# Designing a minibinder against a Bacteroidota NUDIX protein

A phenylalanine on a target loop is the landmark of this site: its ring offers a surface for packing, while its backbone is open to hydrogen bonds. The target is a NUDIX domain-containing protein from Bacteroidota, possibly a single domain of it, and its partner is a 67-residue minibinder. All structures and binding outcomes here are computer predictions, not measurements.

Target sequence: MFNFNIRVYGILRDSNNRVLVSDEFIRGEYYTKFPGGGLEFGEGTRDCLAREFMEETGLAVTIGDHIYTTDIFQLSAFNKEHQIISIYYFVHAAEPVALETKTKIFDFLPEQVADKTAQCEVFRWIEWDDLTVETVSLPLDKIVVNILKDKPGDIPHDNTMLVRSFQ

Starting binder: EIDEAPQLRTEDYNFQLFPDGVVEVFKWTGGRYEPVAEREAESMEEFREVAKEYLEENGVDPDKLLL

Structure prediction before any mutation:
């Protein structure tokens, strides 16, 4: 049965012009992504993002302006009958941001990644000038990086350019 | 938490990679993407190579792939 999966992600940019990312190890693979997760029944998208930030980082955040909603055909890696819609917002946290972070990409202890069934994450700050589409692993996050850096990357499949720009 | 299949695309073609190594190839048909082929790739680098080869086989400039 074809379904849509709704995800919500957040861009937390601090006063030092750094953006928060999550480095994750899942089923033997490494990913860098923006924090967030799946929409649950009974919550709005802003409620979802606040909940996910609390669960993943322990931060009480406020949700700012909308950035992007998926406008390309994107399937779930785990179910080809599920089409992904991801919704991105700016996120704000009180400073100094009370979160343990690493400076090295994928900075896991060997025992954390010894078992392919393990799932772990660490957080990193990315300097704005170092943020590129190669910083993040997955298609929708890469689109958002282009939007944030004023580089619309999508070419519409109907030969009409569909461009989202910051304003 | 990840859920998105890795993707490469052009104006008319959309390639998505799945955990079993299957590359699904979709073509825009004027109203939606329809599956037109399957290929195999064991890594992101191989996925890019497979997508480029498919485009060449179908007369599309492989340098038009988007992230």
């Amino acid at each position: 049965m074809f379904n849509f999966n709704i995800r919500v992600y957040g861009i937390l940019r601090d006063s030092n012009n750094r953006v928060l990312v999550s480095d994750e190890f899942i089923r033997g693979e490494y990913y860098t992504k923006f924090p967030g997760g799946g929409l649950e029944f009974g919550e709005g998208t802003r409620d979802c993002l606040a909940r996910e930030f609390m669960e993943e980082t322990g931060l009480a955040v406020t949700i700012g302006d909308h950035i992007y909603t998926t406008d390309i055909f994107q399937l779930s890696a785990f179910n080809k009958e599920h089409q992904i819609i991801s919704i991105y917002y700016f996120v704000h946290a009180a400073e100094p941001v009370a979160l343990e972070t690493k400076t090295k990409i994928f900075d896991f202890l060997p025992e954390q990644v010894a078992d392919k069934t393990a799932q772990c994450e660490v957080f990193r700050w990315i300097e704005w000038d170092d943020l590129t589409v190669e910083t993040v692993s997955l298609p929708l996050d890469k689109i958002v990086v282009n939007i944030l850096k004023d580089k619309p990357g999508d070419i519409p499949h109907d030969n009409t350019m569909l461009v989202r720009s910051f304003q | 938490e990840i859920d998105e299949a890795p993707q490469l695309r052009t104006e008319d073609y959309n390639f998505q990679l799945f955990p079993d190594g299957v590359v699904e190839v979709f073509k825009w048909t004027g109203g939606r993407y329809e599956p037109v082929a399957e290929r195999e790739a064991e890594s992101m680098e191989e996925f890019r190579e497979v997508a480029k080869e498919y485009l060449e086989e179908n007369g599309v400039d492989p340098d038009k792939l988007l992230l």

The binder's N-terminal loop lies across target Arg7, Ile26 and Leu138, then pairs with the backbone of target Leu75 and Ala77. Its sheet covers the same target loop from Phe73 to Lys80. Each design edits the best design so far, and only gains are carried forward.

## 1. Glu1Lys + Asn14Leu

Glu1Lys + Asn14Leu is strongly disfavored by the calculation. Binder Glu1 starts with a salt bridge to target Arg7, and binder Asn14, on the second strand, hydrogen-bonds to the backbone of target Phe73. The edited binder cannot be placed reliably, so there are no new contacts to read. Lysine might be repelled by the arginine, but this design cannot separate the two edits.

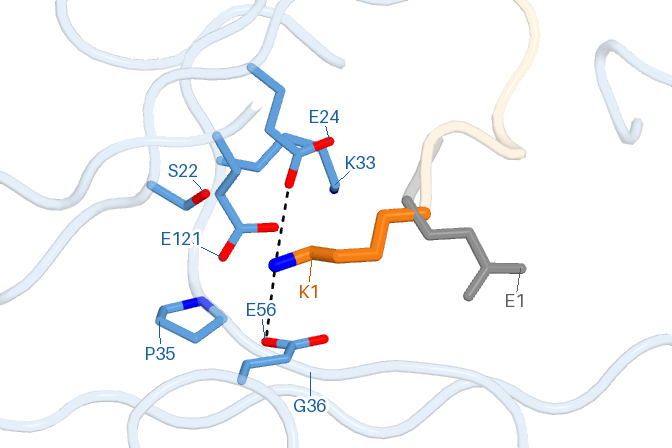
Glu1Lys, with the old side chain gray, the new one orange and target residues, including Glu24, Lys33 and Glu56, blue. Dashes in these pictures mark polar contacts in a single prediction; the description keeps to bonds found in a majority of the models.

## 2. Leu17Trp

Leu17Trp leaves the prediction essentially unchanged. At this second-strand position, neither side chain keeps a stable contact with the target, so the larger ring seems to have nothing to work with. The starting design stays.

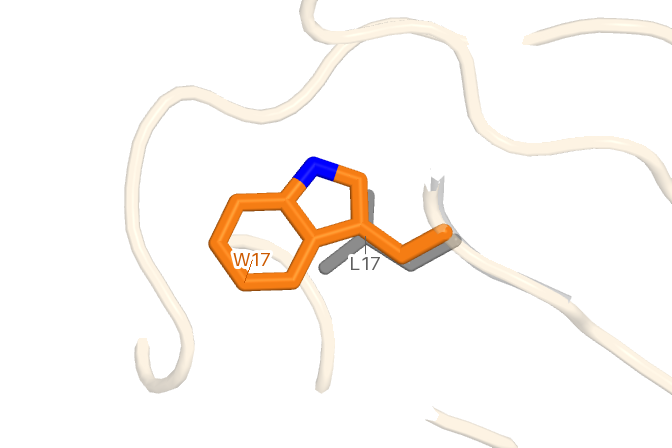
Leu17Trp, with no target residue near enough to draw.

## 3. Phe18Val

Phe18Val gives a predicted loss. From the second strand, the ring spans target Leu75, Ala77 and Lys80, whereas valine reaches only Lys80. Reduced coverage of the loop is the likely cost, and a new salt bridge from binder Glu38 to target Lys80 does not make up for it.

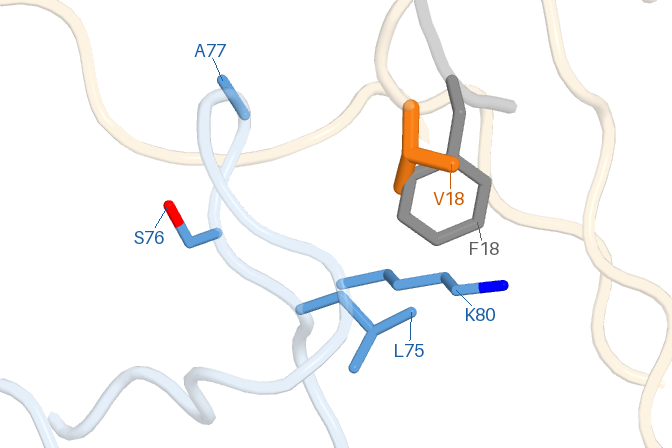
Phe18Val beside target Leu75, Ser76, Ala77 and Lys80.

## 4. Asn14Thr

The calculation is indifferent to Asn14Thr. Threonine gives up the hydrogen bond to the backbone of target Phe73 and only grazes that residue. The bond appears dispensable, perhaps because binder Gln7 and Gln16 engage the same backbone.

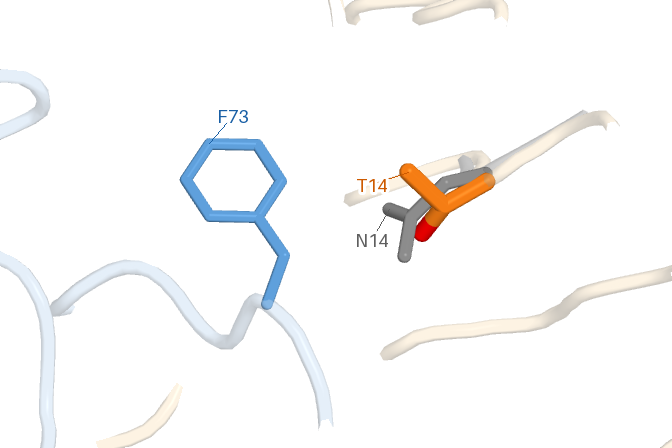
Asn14Thr beside target Phe73.

## 5. Leu67Phe

Leu67Phe brings a predicted gain and is carried forward. At the binder's C-terminus, leucine rests on target Val133 alone. Phenylalanine keeps that contact and adds target Lys142, Ile143 and Asn146, so its broad ring probably seats the tail more fully.

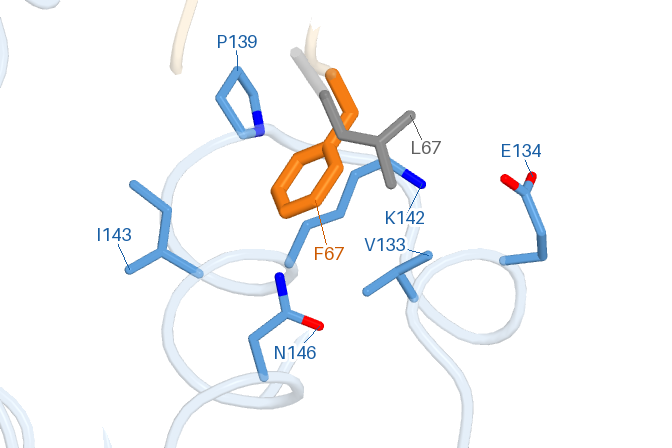
Leu67Phe among target Val133, Lys142, Ile143 and Asn146.

## 6. Met44Arg

With Met44Arg there is no appreciable predicted change, and methionine stays. This position on the binder's helix goes from no persistent contact to a salt bridge with target Glu29, a hydrogen bond to the backbone of target Tyr30 and packing against target Tyr31. The contacts alone would suggest a benefit, but polar groups may gain little by trading water for one another.

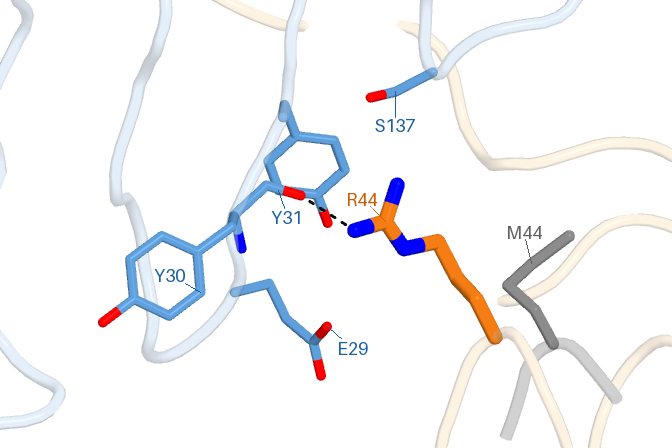
Met44Arg near target Glu29, Tyr30 and Tyr31.

## 7. Leu17Trp

Leu17Trp, now made alongside binder Phe67, is again neutral in the calculation and is not kept. Neither leucine nor tryptophan settles against the target, so the altered tail seems to make no difference here.

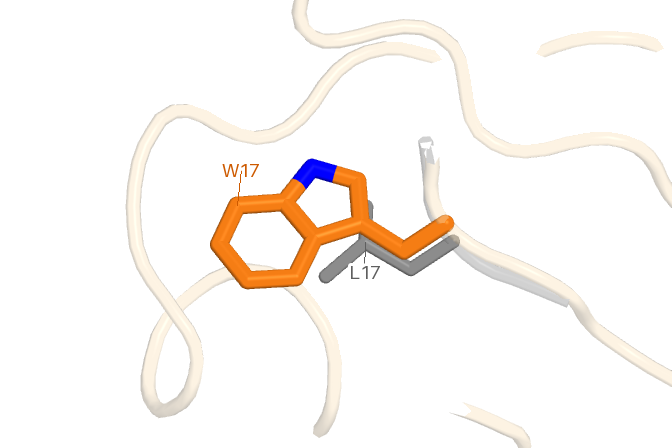
Leu17Trp, with no target residue within drawing range.

## 8. Phe67Ile

Phe67Ile is disfavored by the calculation. The ring's packing against target Val133, Lys142, Ile143 and Asn146 dwindles to glancing contact with target Glu134 and Lys142. Since both leucine and isoleucine fall short of phenylalanine, reach and flat shape probably matter more than hydrophobicity alone.

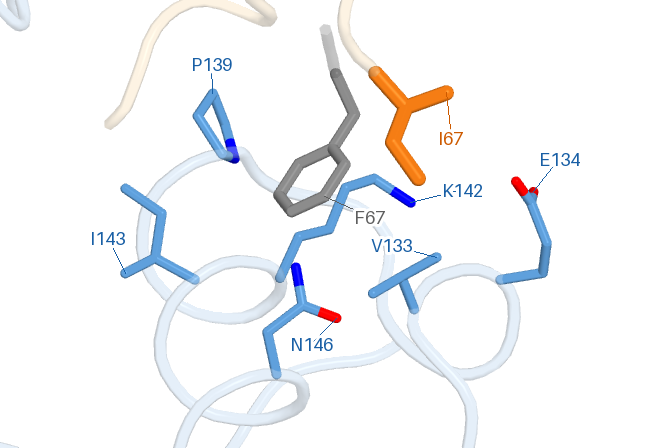
Phe67Ile near target Val133, Glu134, Lys142 and Ile143.

## 9. Arg9Glu

A predicted loss follows from Arg9Glu. In the best design so far, this first-strand arginine lies against target Ile72 and forms a salt bridge with target Asp154. Glutamate does neither and meets target Pro156 instead. Reversing the charge near an aspartate is a plausible cause, although binder Glu4 and Asn14 also lose hydrogen bonds.

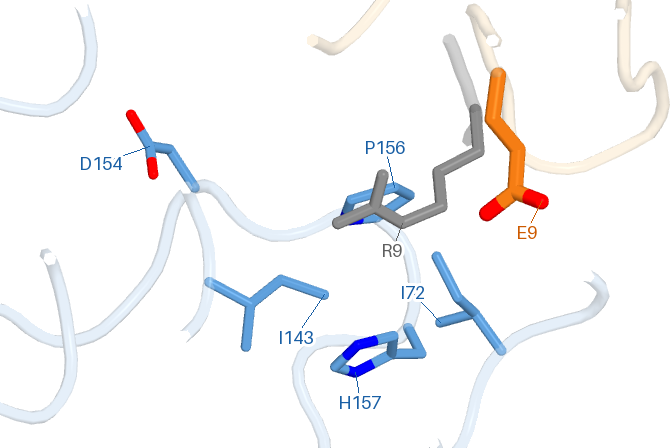
Arg9Glu near target Ile72, Asp154 and Pro156.

## 10. Arg9Lys + Phe67Pro

Arg9Lys + Phe67Pro comes out as a predicted loss. Lysine keeps the positive charge, yet it too exchanges target Ile72 and Asp154 for Pro156. Proline leaves the patch that the ring covered and rests on target Ile155. Either edit could be responsible, or both.

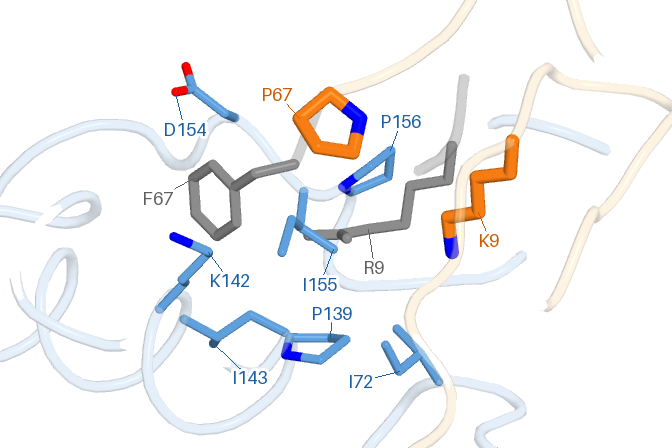
Arg9Lys + Phe67Pro with target Ile72, Lys142, Asp154, Ile155 and Pro156.

## 11. Glu1Met + Pro19Phe

Glu1Met + Pro19Phe is favored by the calculation, and both edits join Phe67 in the best design so far. Just before these edits, binder Glu1 merely brushes target Gly37, so it has no salt bridge left to lose. Methionine lies against target Ile26 and hydrogen-bonds through its backbone to target Arg7.

In the loop after the second strand, binder Phe19 retains proline's contacts with target Ala77 and Phe78 and extends to target Ile26 and Arg27. It also makes a backbone hydrogen bond with target Ala77, possibly using the amide hydrogen that proline lacks. Meanwhile binder Glu4 shifts from target Leu138 and Leu140 to target Tyr9. Both edits look useful, but neither can be credited alone.

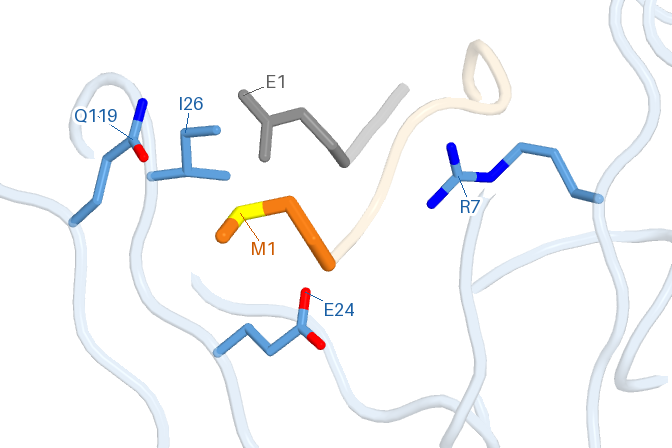
Glu1Met among target Arg7, Glu24, Ile26 and Gln119.

## 12. Asn14Leu

Asn14Leu yields neither a predicted gain nor a loss and is set aside. Leucine sits against target Phe73, which asparagine now hardly reaches, but binder Gln16 loses its hydrogen bond to that residue's backbone. The effects may cancel. This tolerance points to Glu1Lys as the likelier problem in design 1, though the rest of the binder has since changed.

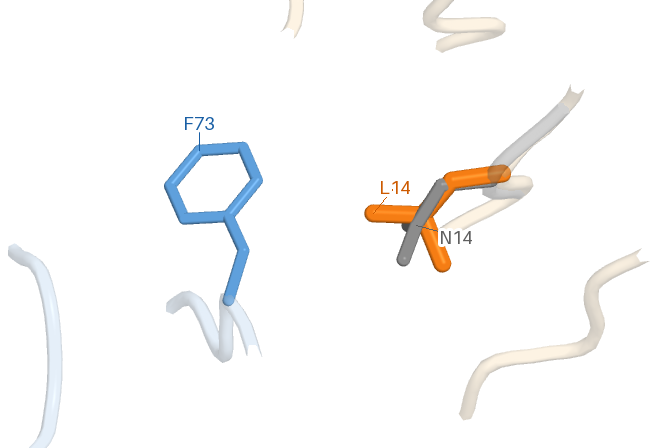
Asn14Leu beside target Phe73.

## 13. Ala5Ile

Ala5Ile produces a large predicted loss. In the N-terminal loop, alanine uses its backbone to hydrogen-bond with target Gln74 and Leu75. Isoleucine keeps the first bond and still contacts target Ala77, but the pairing with Leu75 is gone. Binder Ile2 also comes away from target Ile26 and Leu138, and binder Glu4 loses its hydrogen bond to target Tyr9. A bulky, branched side chain probably pushes the loop out of position.

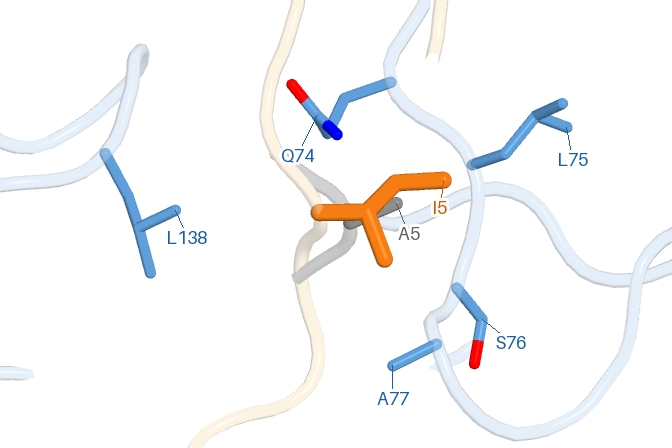
Ala5Ile beside target Gln74, Leu75, Ala77 and Leu138.

## 14. Leu66Ala

The prediction holds level with Leu66Ala, so leucine remains. In the best design so far this tail residue has no lasting target contact, and alanine only skims target Ile155. Shortening it apparently removes little of value.

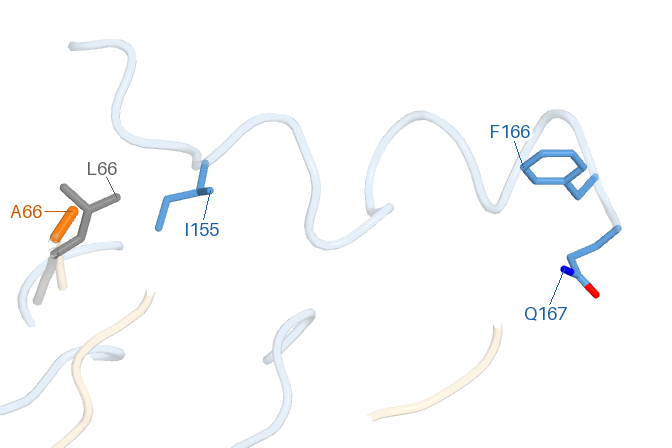
Leu66Ala near target Ile155, Phe166 and Gln167.

## 15. Leu17Trp

Leu17Trp, made in a binder carrying Met1, Phe19 and Phe67, gives a predicted gain and is kept. Leucine has only marginal contact with target Ala77, whereas tryptophan lies against target Glu29. Binder Met1 also picks up target Cys120, binder Pro6 meets target Tyr31, and the backbone of binder Phe19 hydrogen-bonds to target Arg27.

The same edit is neutral in designs 2 and 7. Glu1Met + Pro19Phe may have settled this edge of the binder close enough for the indole ring to reach the target.

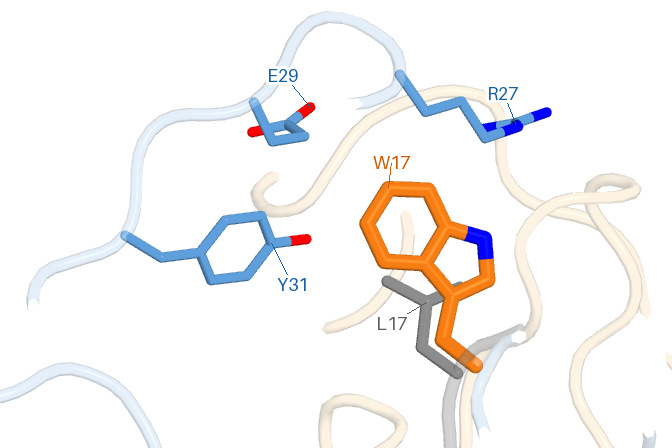
Leu17Trp near target Arg27, Glu29 and Tyr31.

## 16. Phe18Tyr + Phe19Asp

Phe18Tyr + Phe19Asp is heavily disfavored by the calculation. Tyrosine preserves the contacts with target Leu75, Ala77 and Lys80 but drops Ser76. Aspartate gains a salt bridge to target Arg27, while losing its backbone hydrogen bond to that residue and the contact with target Ile26. Burying polar groups against a largely nonpolar surface could explain the loss, though neither edit is tested alone.

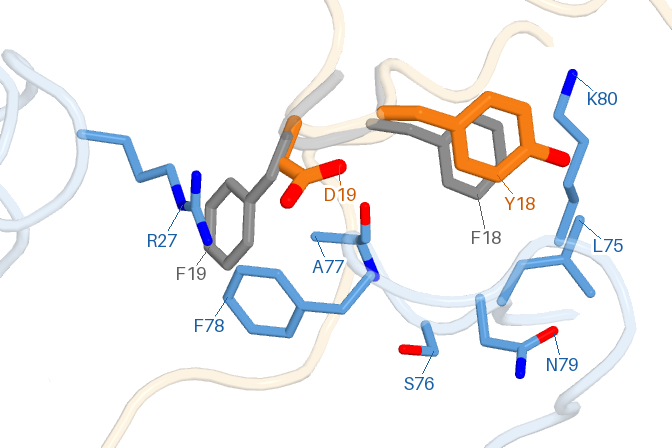
Phe18Tyr + Phe19Asp with target Arg27, Leu75, Ala77, Phe78 and Lys80.

## What this target wants

The best design overall is design 15, carrying Glu1Met + Leu17Trp + Pro19Phe + Leu67Phe, a large predicted gain over the start.

Final binder: MIDEAPQLRTEDYNFQWFFDGVVEVFKWTGGRYEPVAEREAESMEEFREVAKEYLEENGVDPDKLLF

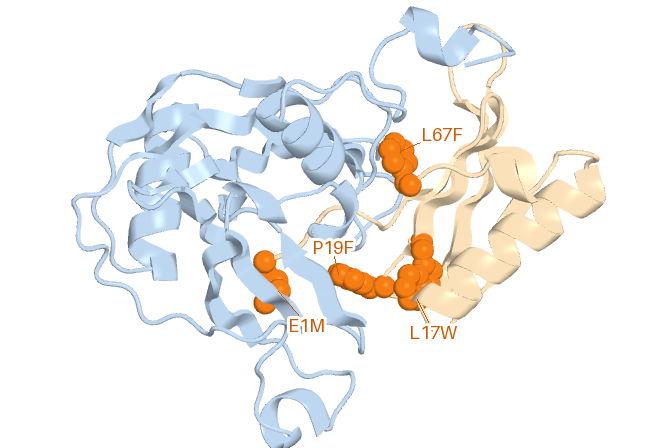
The final complex, with the target pale blue, the binder pale orange and side chains that differ from the start as orange spheres.

The predictions favor an N-terminal loop that fits closely against the target. Binder Met1 and Ile2 supply nonpolar packing, while binder Asp3 and Glu4 form salt bridges with target Arg7 and Lys33, respectively. A small residue at binder position 5 appears to preserve backbone pairing with target Leu75. Binder Gln7 and Gln16 hydrogen-bond to the same target loop, and binder Phe26 and Tyr33 cover target Phe73, though no edit tests these four, or positions 2 to 4.

Around this core, the calculation favors aromatic side chains on the binder: phenylalanine at 18, phenylalanine at 19 together with Met1, and tryptophan at 17 once that pair is present. Phenylalanine is also preferred at 67, although its partners shift, ending as target Ile72, Pro139 and Ile155. Arginine is preferred to glutamate at binder position 9, even though it has no steady contact in the final model. Binder positions 14, 44 and 66 tolerate the single edits tried.

The predictions argue against bulk at binder position 5, smaller aliphatic residues at 18 or 67, and an acid at 9. They also disfavor making 18 and 19 more polar together and, less certainly, placing lysine at position 1.